Redesigning a minibinder for an RNA 2',3'-cyclic phosphodiesterase

The target is an RNA 2',3'-cyclic phosphodiesterase from Anaerolineae.

Target sequence: MPRLFLAIDIPEADKQKLQSLQQGLPAARWTSPDQMHITLHFLGETELAPVIEAMDSVQSPLLDLQVKGLGTFPPRKQARVLWAGIEHDNALISLYNQLGTALQPTGYAPDTRPYHPHVTLARFRVPPERNALADYTQGHSPLVCEPFRAKAVVLYESQLQPEGAVYTIRHCLLLS

Starting binder: DEDEEEEFESFAQMFQDGLFYDDMMEDNPEMMERAYRAFQAFRRSGSEEDLRAFMEAWQEFLEQ

Predicted structure:
């Protein structure tokens, strides 16, 4: 079964701006610009056709989104992920919830915790030193990208290759 | 303690987002399969047994 996730793409201009921040933390495993996205749902290994059917059952207006701010998971110590934030948007949250509900027949169990949309910039197997991370974050704040209009939800298949993961588009849900 | 709860919540978010799936596959495919299967089982069941299996697999990955 293919390994699948749903995402919203960000503009090339945002990818280039975010890429310009991807240095100064030696332990970082930096996310390639062509893998930068806003994850909606990570499904893991799931049958493709039921997921496409679930996606097509959802209707959502176009979204006006903005990449803004920097943060980490966890937020206070031993950071494992550095991310760029997404300005709060009720329509994005509604789309996330509608998709989560529509996906349940595929065997997907949506998370009941709050959705925190973001763009992953780096992963750390060894957490950066606290002061180095704080200096990095302060030095790149405020991060504010231009607003953009999201027009589709993309279904990606992820396949592990020798050089890392490769994402292939399997379907698009057009927003309108 | 608060740090452990915050760390668990963040790890659950990361697994929900699939952030370390490929990293775990590259390092140890058997560990990845066990960890993600346990996480998905816990998400479906809510059982203490599935939560314990997930936490053990994740902790083992971090200690590499």

All structures here are computed, not measured, as is every verdict on whether a change strengthens, weakens or maintains binding.

The first mutant has leucine in place of the binder's Met25, and it ranks about level with the starting design. Methionine, in the second helix, only grazes the target's Leu160, and leucine just brushes Leu160 and Arg3. Such a marginal contact probably cares little which hydrophobic side chain makes it. The starting design remains the template, the design on which each new mutant is built and against which it is judged.

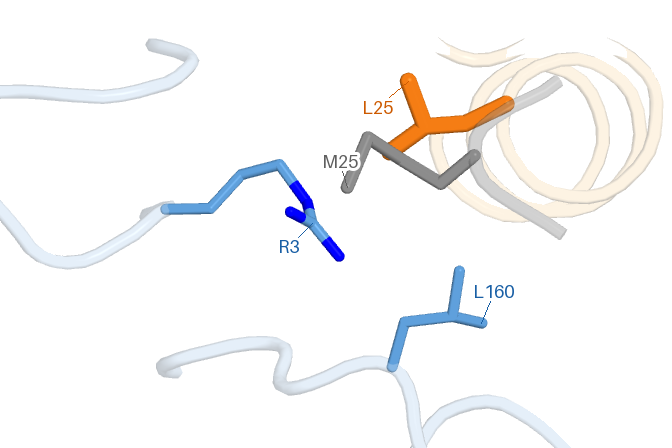
Leucine (new, orange) in place of Met25 (old, gray), with the target's Arg3 and Leu160 in blue. Each close-up shows one of several predicted models, with close polar atoms joined by dashes; some don't hold up in repeat predictions, and the text doesn't count them.

Lysine in place of Leu19 gives a predicted loss. The leucine rests against the target's Val81 and Thr120, whereas the lysine mutant cannot be placed reliably on the target. A charged side chain may be a poor fit for this partly hydrophobic spot, so leucine stays.

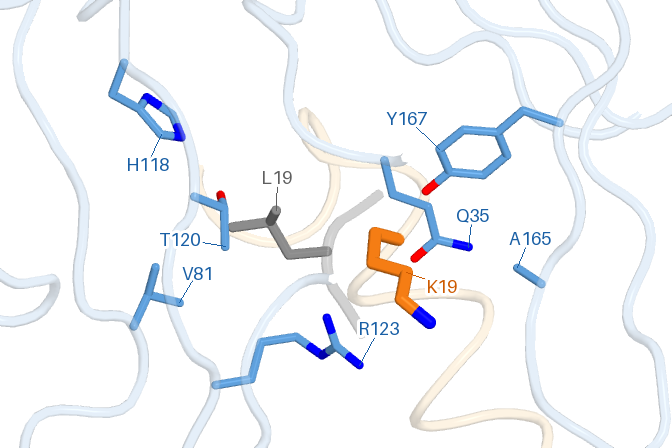
Lysine in place of Leu19, overlaid on the template's pose, near the target's Val81, Thr120 and Arg123.

With tyrosine in place of Gln13, the design is a better predicted binder. Glutamine, in the first helix, touches the target's Phe73. Tyrosine keeps that contact, adds His116 and hydrogen-bonds to the backbone of Pro114, while the binder's Asp17 picks up a hydrogen bond to the target's Thr120. An aromatic ring plausibly suits these ring-bearing neighbors. This mutant becomes the template.

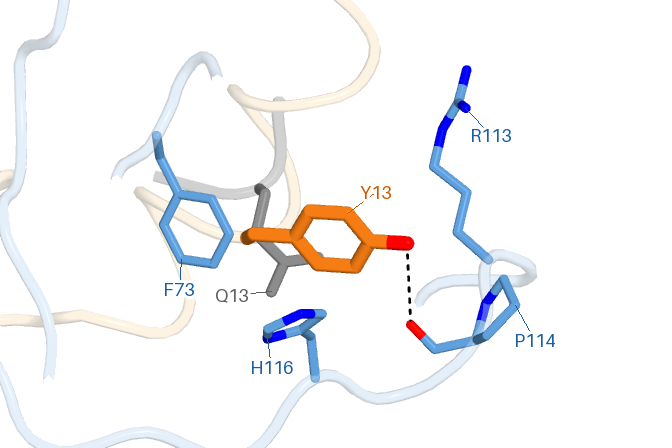
Tyrosine in place of Gln13, with the target's Phe73, Pro114 and His116.

Isoleucine in place of Arg44 leaves predicted binding about unchanged. Both side chains lie against the target's Ala109 from the third helix, which suggests that this contact has no need for a charge. The change is not kept.

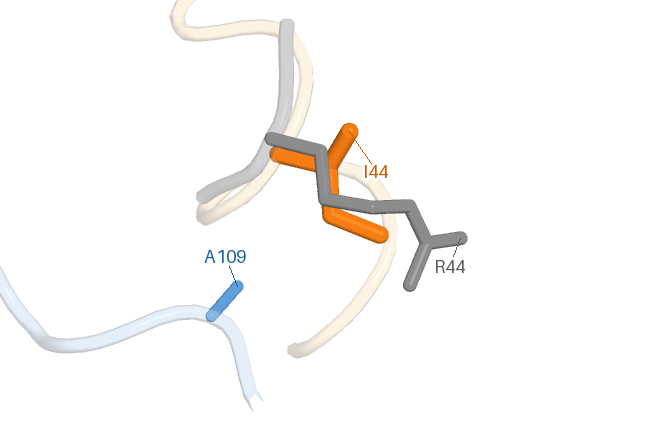
Isoleucine in place of Arg44, beside the target's Ala109.

Arginine in place of Leu19 brings a large predicted loss. In the current template, the leucine nestles among the target's Thr31, Gln35, Thr120 and Arg123. With arginine, no dependable binding arrangement emerges. As with lysine, a long, positive side chain seems unwelcome, perhaps through crowding and repulsion from Arg123.

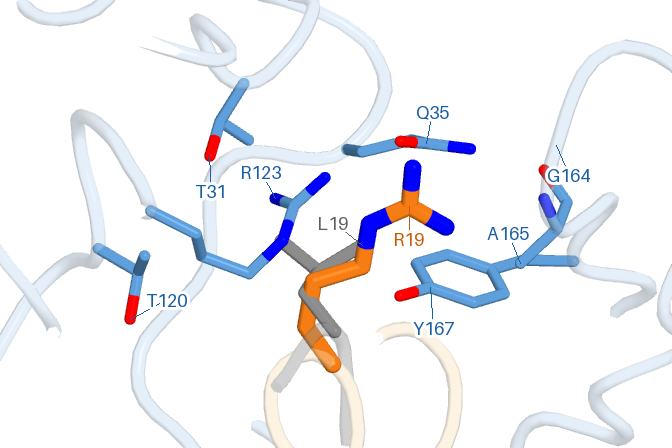
Arginine in place of Leu19, with the target's Thr31, Gln35, Thr120 and Arg123.

The mutant with histidine in place of Met14 ranks far worse. Methionine lies against the target's Phe73, Pro74, Arg80 and Val81, a largely hydrophobic patch. The histidine mutant's position on the target is too uncertain to read contacts from, but a rigid, polar ring probably fits that patch badly.

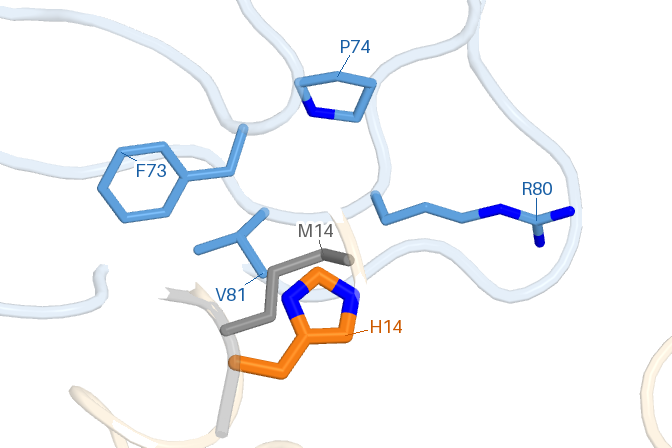
Histidine in place of Met14, with the target's Phe73, Pro74, Arg80 and Val81.

Asparagine in place of Tyr13 makes little difference to the ranking. It keeps the contacts with the target's Phe73 and His116 but gives up the hydrogen bond to Pro114. So neither that bond nor an aromatic ring appears essential, and reaching His116 may be what sets both residues apart from glutamine. Tyrosine stays in the template.

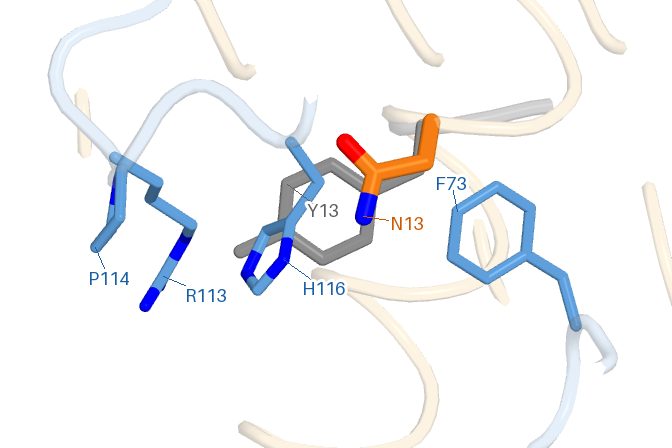
Asparagine in place of Tyr13, with the target's Phe73, Pro114 and His116.

Aspartate in place of Glu2 is expected neither to help nor to hurt. Neither residue makes a lasting contact with the target, and the charge is the same, so the template is left as it is.

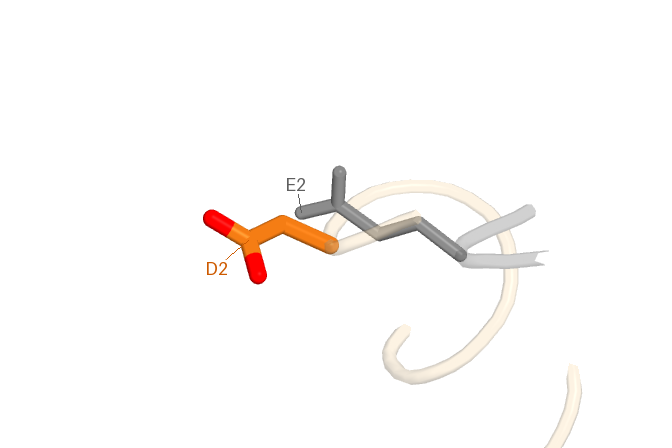
Aspartate in place of Glu2, with the template overlaid on the mutant's pose and no target residue close enough to draw.

Threonine in place of Leu19 makes a poorer predicted binder. It hydrogen-bonds to the target's Arg123 and touches Tyr167, but loses leucine's contacts with Thr31, Gln35 and Thr120. The neighboring binder residue, Phe20, also shifts from the target's Arg80 to Arg123. The new polar bond apparently cannot make up for the lost packing.

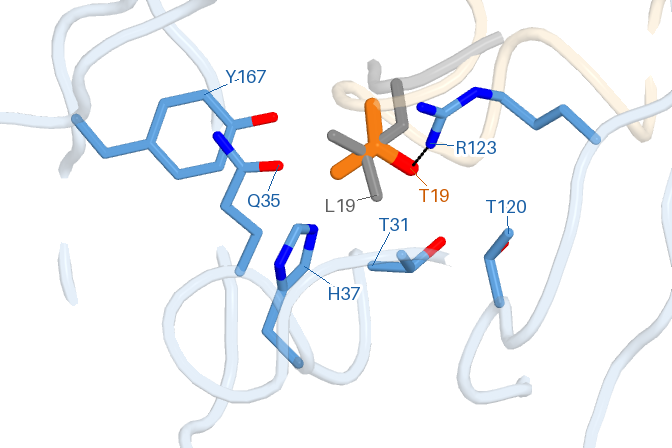
Threonine in place of Leu19, with the target's Thr31, Gln35, Thr120, Arg123 and Tyr167.

Valine in place of Ala12 yields a predicted gain. Alanine hardly reaches the target's Asp111 and Arg113, while the larger valine sits firmly against Asp111. The binder's Arg43 also gains a salt bridge to that aspartate. Filling a small gap may help settle both helices against this target loop, and valine is carried forward.

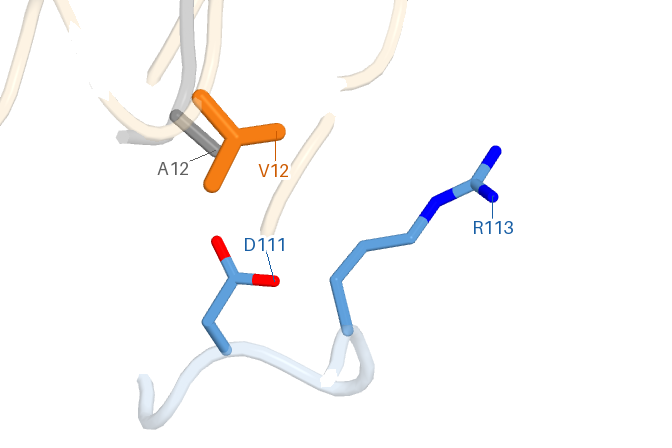
Valine in place of Ala12, with the target's Asp111 and Arg113.

The mutant with arginine in place of Glu26 is superior by the score. Glutamate forms salt bridges with the target's Arg29 and Arg125. Arginine gives these up and sits near the like charges of Arg29 and Arg123, though it gains contact with Leu160. Meanwhile, the binder's Asp27 takes over a salt bridge to Arg29 from Asp23. The added packing may help, but the contacts do not really explain the result. This mutant becomes the template.

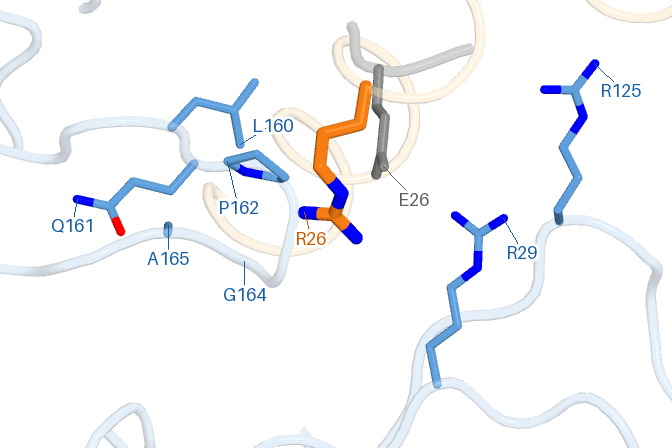
Arginine in place of Glu26, with the target's Arg29, Arg125 and Leu160.

Asparagine in place of Asp23 is expected to hurt badly. Aspartate lies against the target's Arg29 and Arg123 and forms a salt bridge with the latter, while the mutant finds no well-defined place on the target. Since the two side chains are nearly the same shape, the negative charge is very likely what matters.

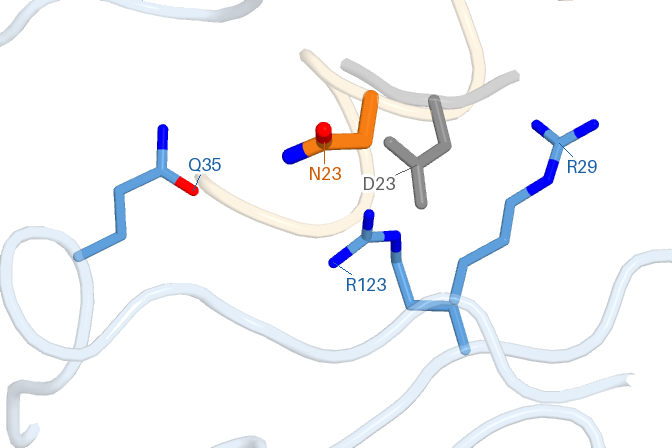
Asparagine in place of Asp23, with the target's Arg29, Gln35 and Arg123.

Isoleucine in place of Met14 produces a large predicted gain. In this template, methionine touches the target's Phe73, Pro74 and Arg80, and isoleucine trades Pro74 for Val81. The binder's Asp23 adds a backbone hydrogen bond to the target's Arg29, and its Asp17 moves toward Thr39 and loses a bond to His118. Considering the histidine result too, this patch seems to favor a compact, branched hydrophobic side chain. Isoleucine joins the template.

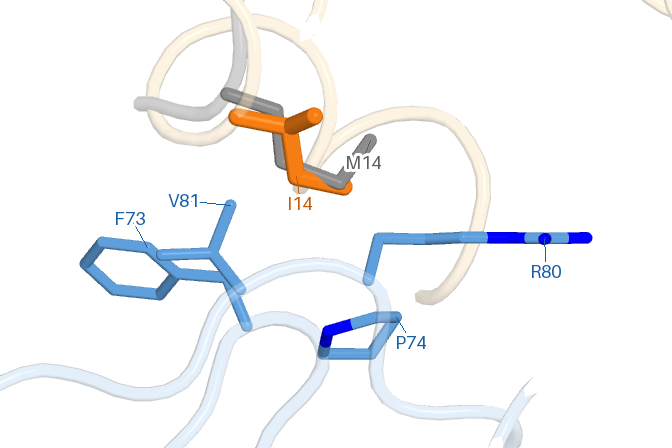
Isoleucine in place of Met14, with the target's Phe73, Pro74, Arg80 and Val81.

With tyrosine in place of Phe20, the ranking hardly moves. Both rings lie against the target's Arg80 and Arg123. The added hydroxyl hydrogen-bonds to the backbone of Phe124, but that may only repay the cost of taking it out of water. Phenylalanine stays.

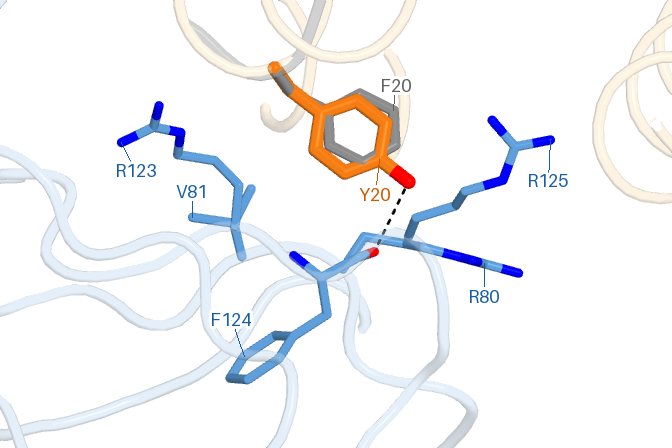
Tyrosine in place of Phe20, with the target's Arg80, Arg123 and Phe124.

Isoleucine in place of Phe20 is far inferior by the score. It keeps the target's Arg123 but exchanges Arg80 for Val81, while the binder's Ile14 loses Val81 and Asp23 loses its backbone bond to Arg29. Since tyrosine is tolerated, the position probably needs a flat aromatic ring, which suits arginine neighbors well.

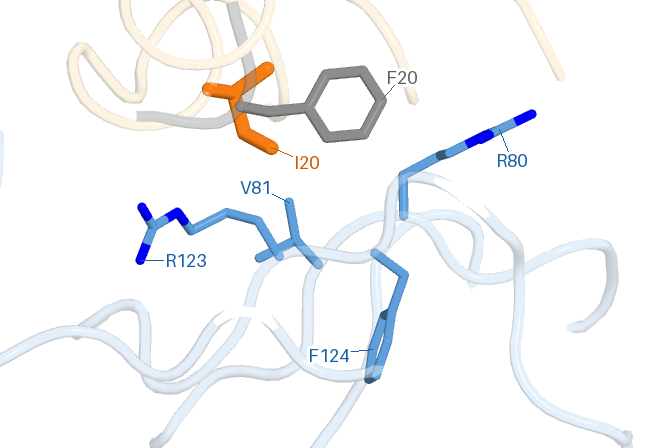
Isoleucine in place of Phe20, with the target's Arg80, Val81 and Arg123.

Glutamate in place of Asp22 ranks much worse. Both touch the target's Leu160, but aspartate forms a salt bridge with Arg3, whereas the longer glutamate hydrogen-bonds to Ser158 and Tyr167 instead. The binder's Asp23 again loses its backbone bond to Arg29. The charge apparently has to be delivered at the right distance.

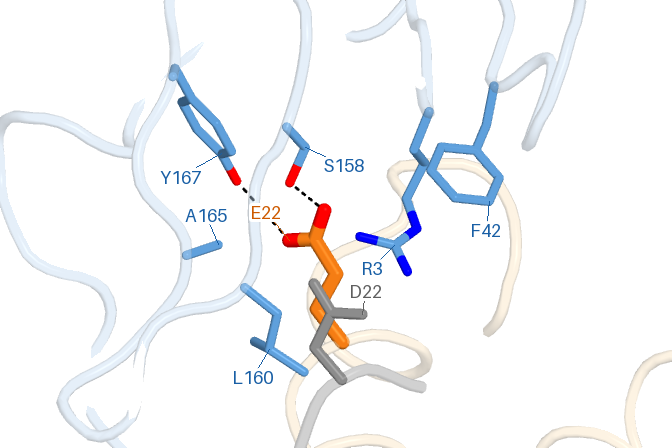
Glutamate in place of Asp22, with the target's Arg3, Ser158, Leu160 and Tyr167.

Glutamate in place of Asp3 leaves the prediction essentially where it was. The salt bridge to the target's Lys77 survives, though with less close packing. Here, at the tip of the first helix, there seems to be room for either length, and the template keeps aspartate.

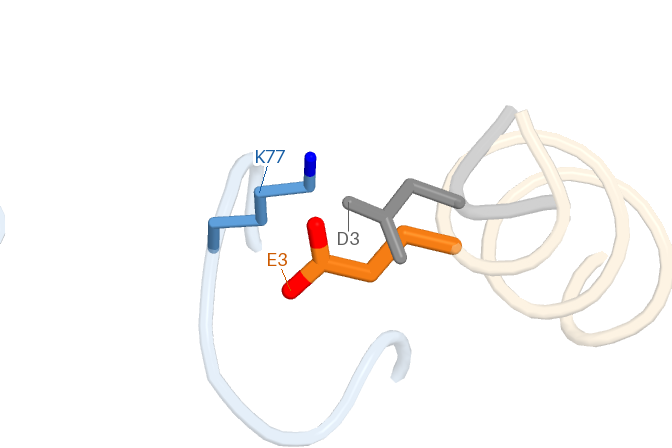
Glutamate in place of Asp3, beside the target's Lys77.

Tyrosine in place of Asn28 makes a much poorer predicted binder. The asparagine, in a binder loop, has no consistent target partner, while tyrosine rests on the target's Arg125 and hydrogen-bonds to it. Elsewhere some contacts are gained, but the binder's Ile14 loses Val81, Asp17 loses Thr39, and Asp23 loses its backbone bond to Arg29. The bulky ring may win its own contact by nudging the binder out of position.

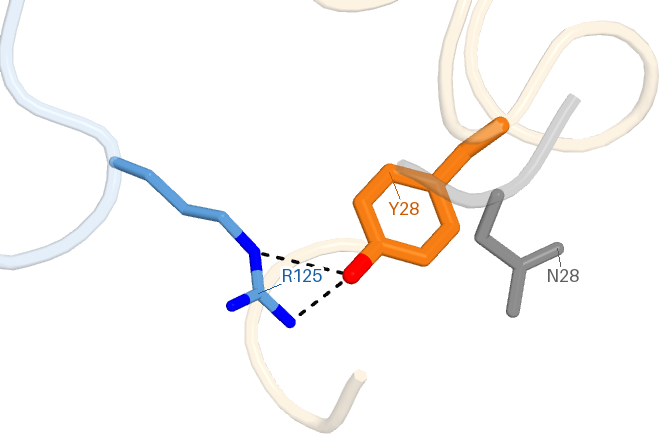
Tyrosine in place of Asn28, beside the target's Arg125.

Serine in place of Leu19 results in a predicted loss. Leucine sits against the target's Gln35, Thr120 and Arg123, while serine only skims Thr120, Arg123 and Tyr167. It probably leaves the site underfilled, much as threonine does, so leucine stays.

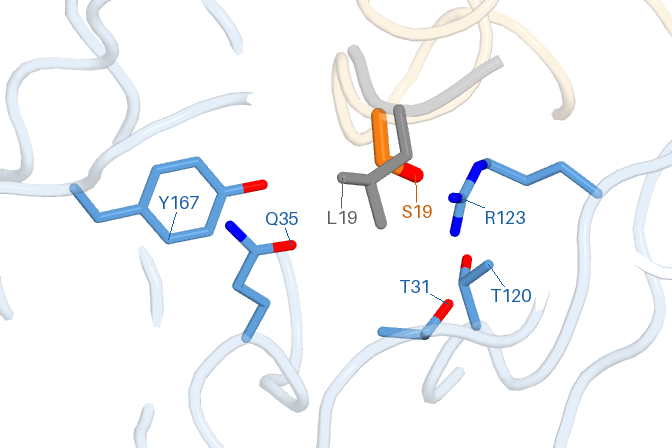
Serine in place of Leu19, with the target's Gln35, Thr120, Arg123 and Tyr167.

The best design overall has valine in place of Ala12, tyrosine in place of Gln13, isoleucine in place of Met14 and arginine in place of Glu26. It ranks far better than the starting design, and its interface is predicted with confidence.

Final binder: DEDEEEEFESFVYIFQDGLFYDDMMRDNPEMMERAYRAFQAFRRSGSEEDLRAFMEAWQEFLEQ

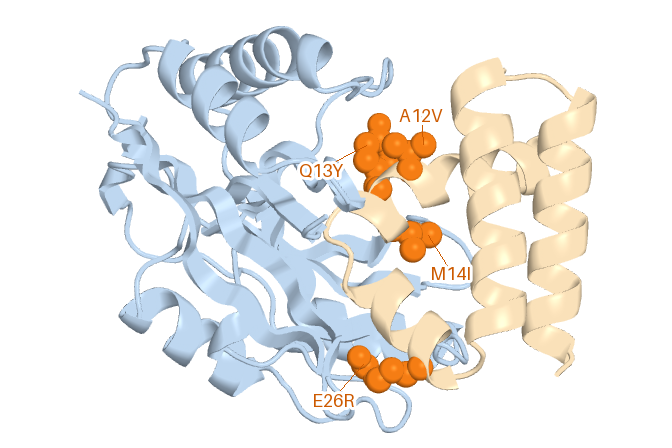
The final complex, with the target in pale blue, the binder in pale orange and the side chains that differ from the start as orange spheres.

The predictions favor an interface carried mainly by the binder's first two helices. In the first, they favor isoleucine at 14 against the target's Phe73, Arg80 and Val81, valine at 12 against Asp111, and tyrosine or asparagine at 13 reaching Phe73 and His116. In the second, they favor leucine at 19, an aromatic ring at 20 against the target's Arg80 and Arg123, and aspartates at 22 and 23 paired with Arg3 and Arg123. Arginine is preferred to glutamate at 26, for unclear reasons, while binder positions 2, 3, 25 and 44 tolerate the changes tried.

The predictions disfavor positive or small polar side chains at 19, histidine at 14, losing the ring at 20, lengthening the acid at 22, neutralizing the one at 23, and a bulky tyrosine at 28. A new hydrogen bond alone is a poor guide here, since several mutants gain one and still rank level or worse.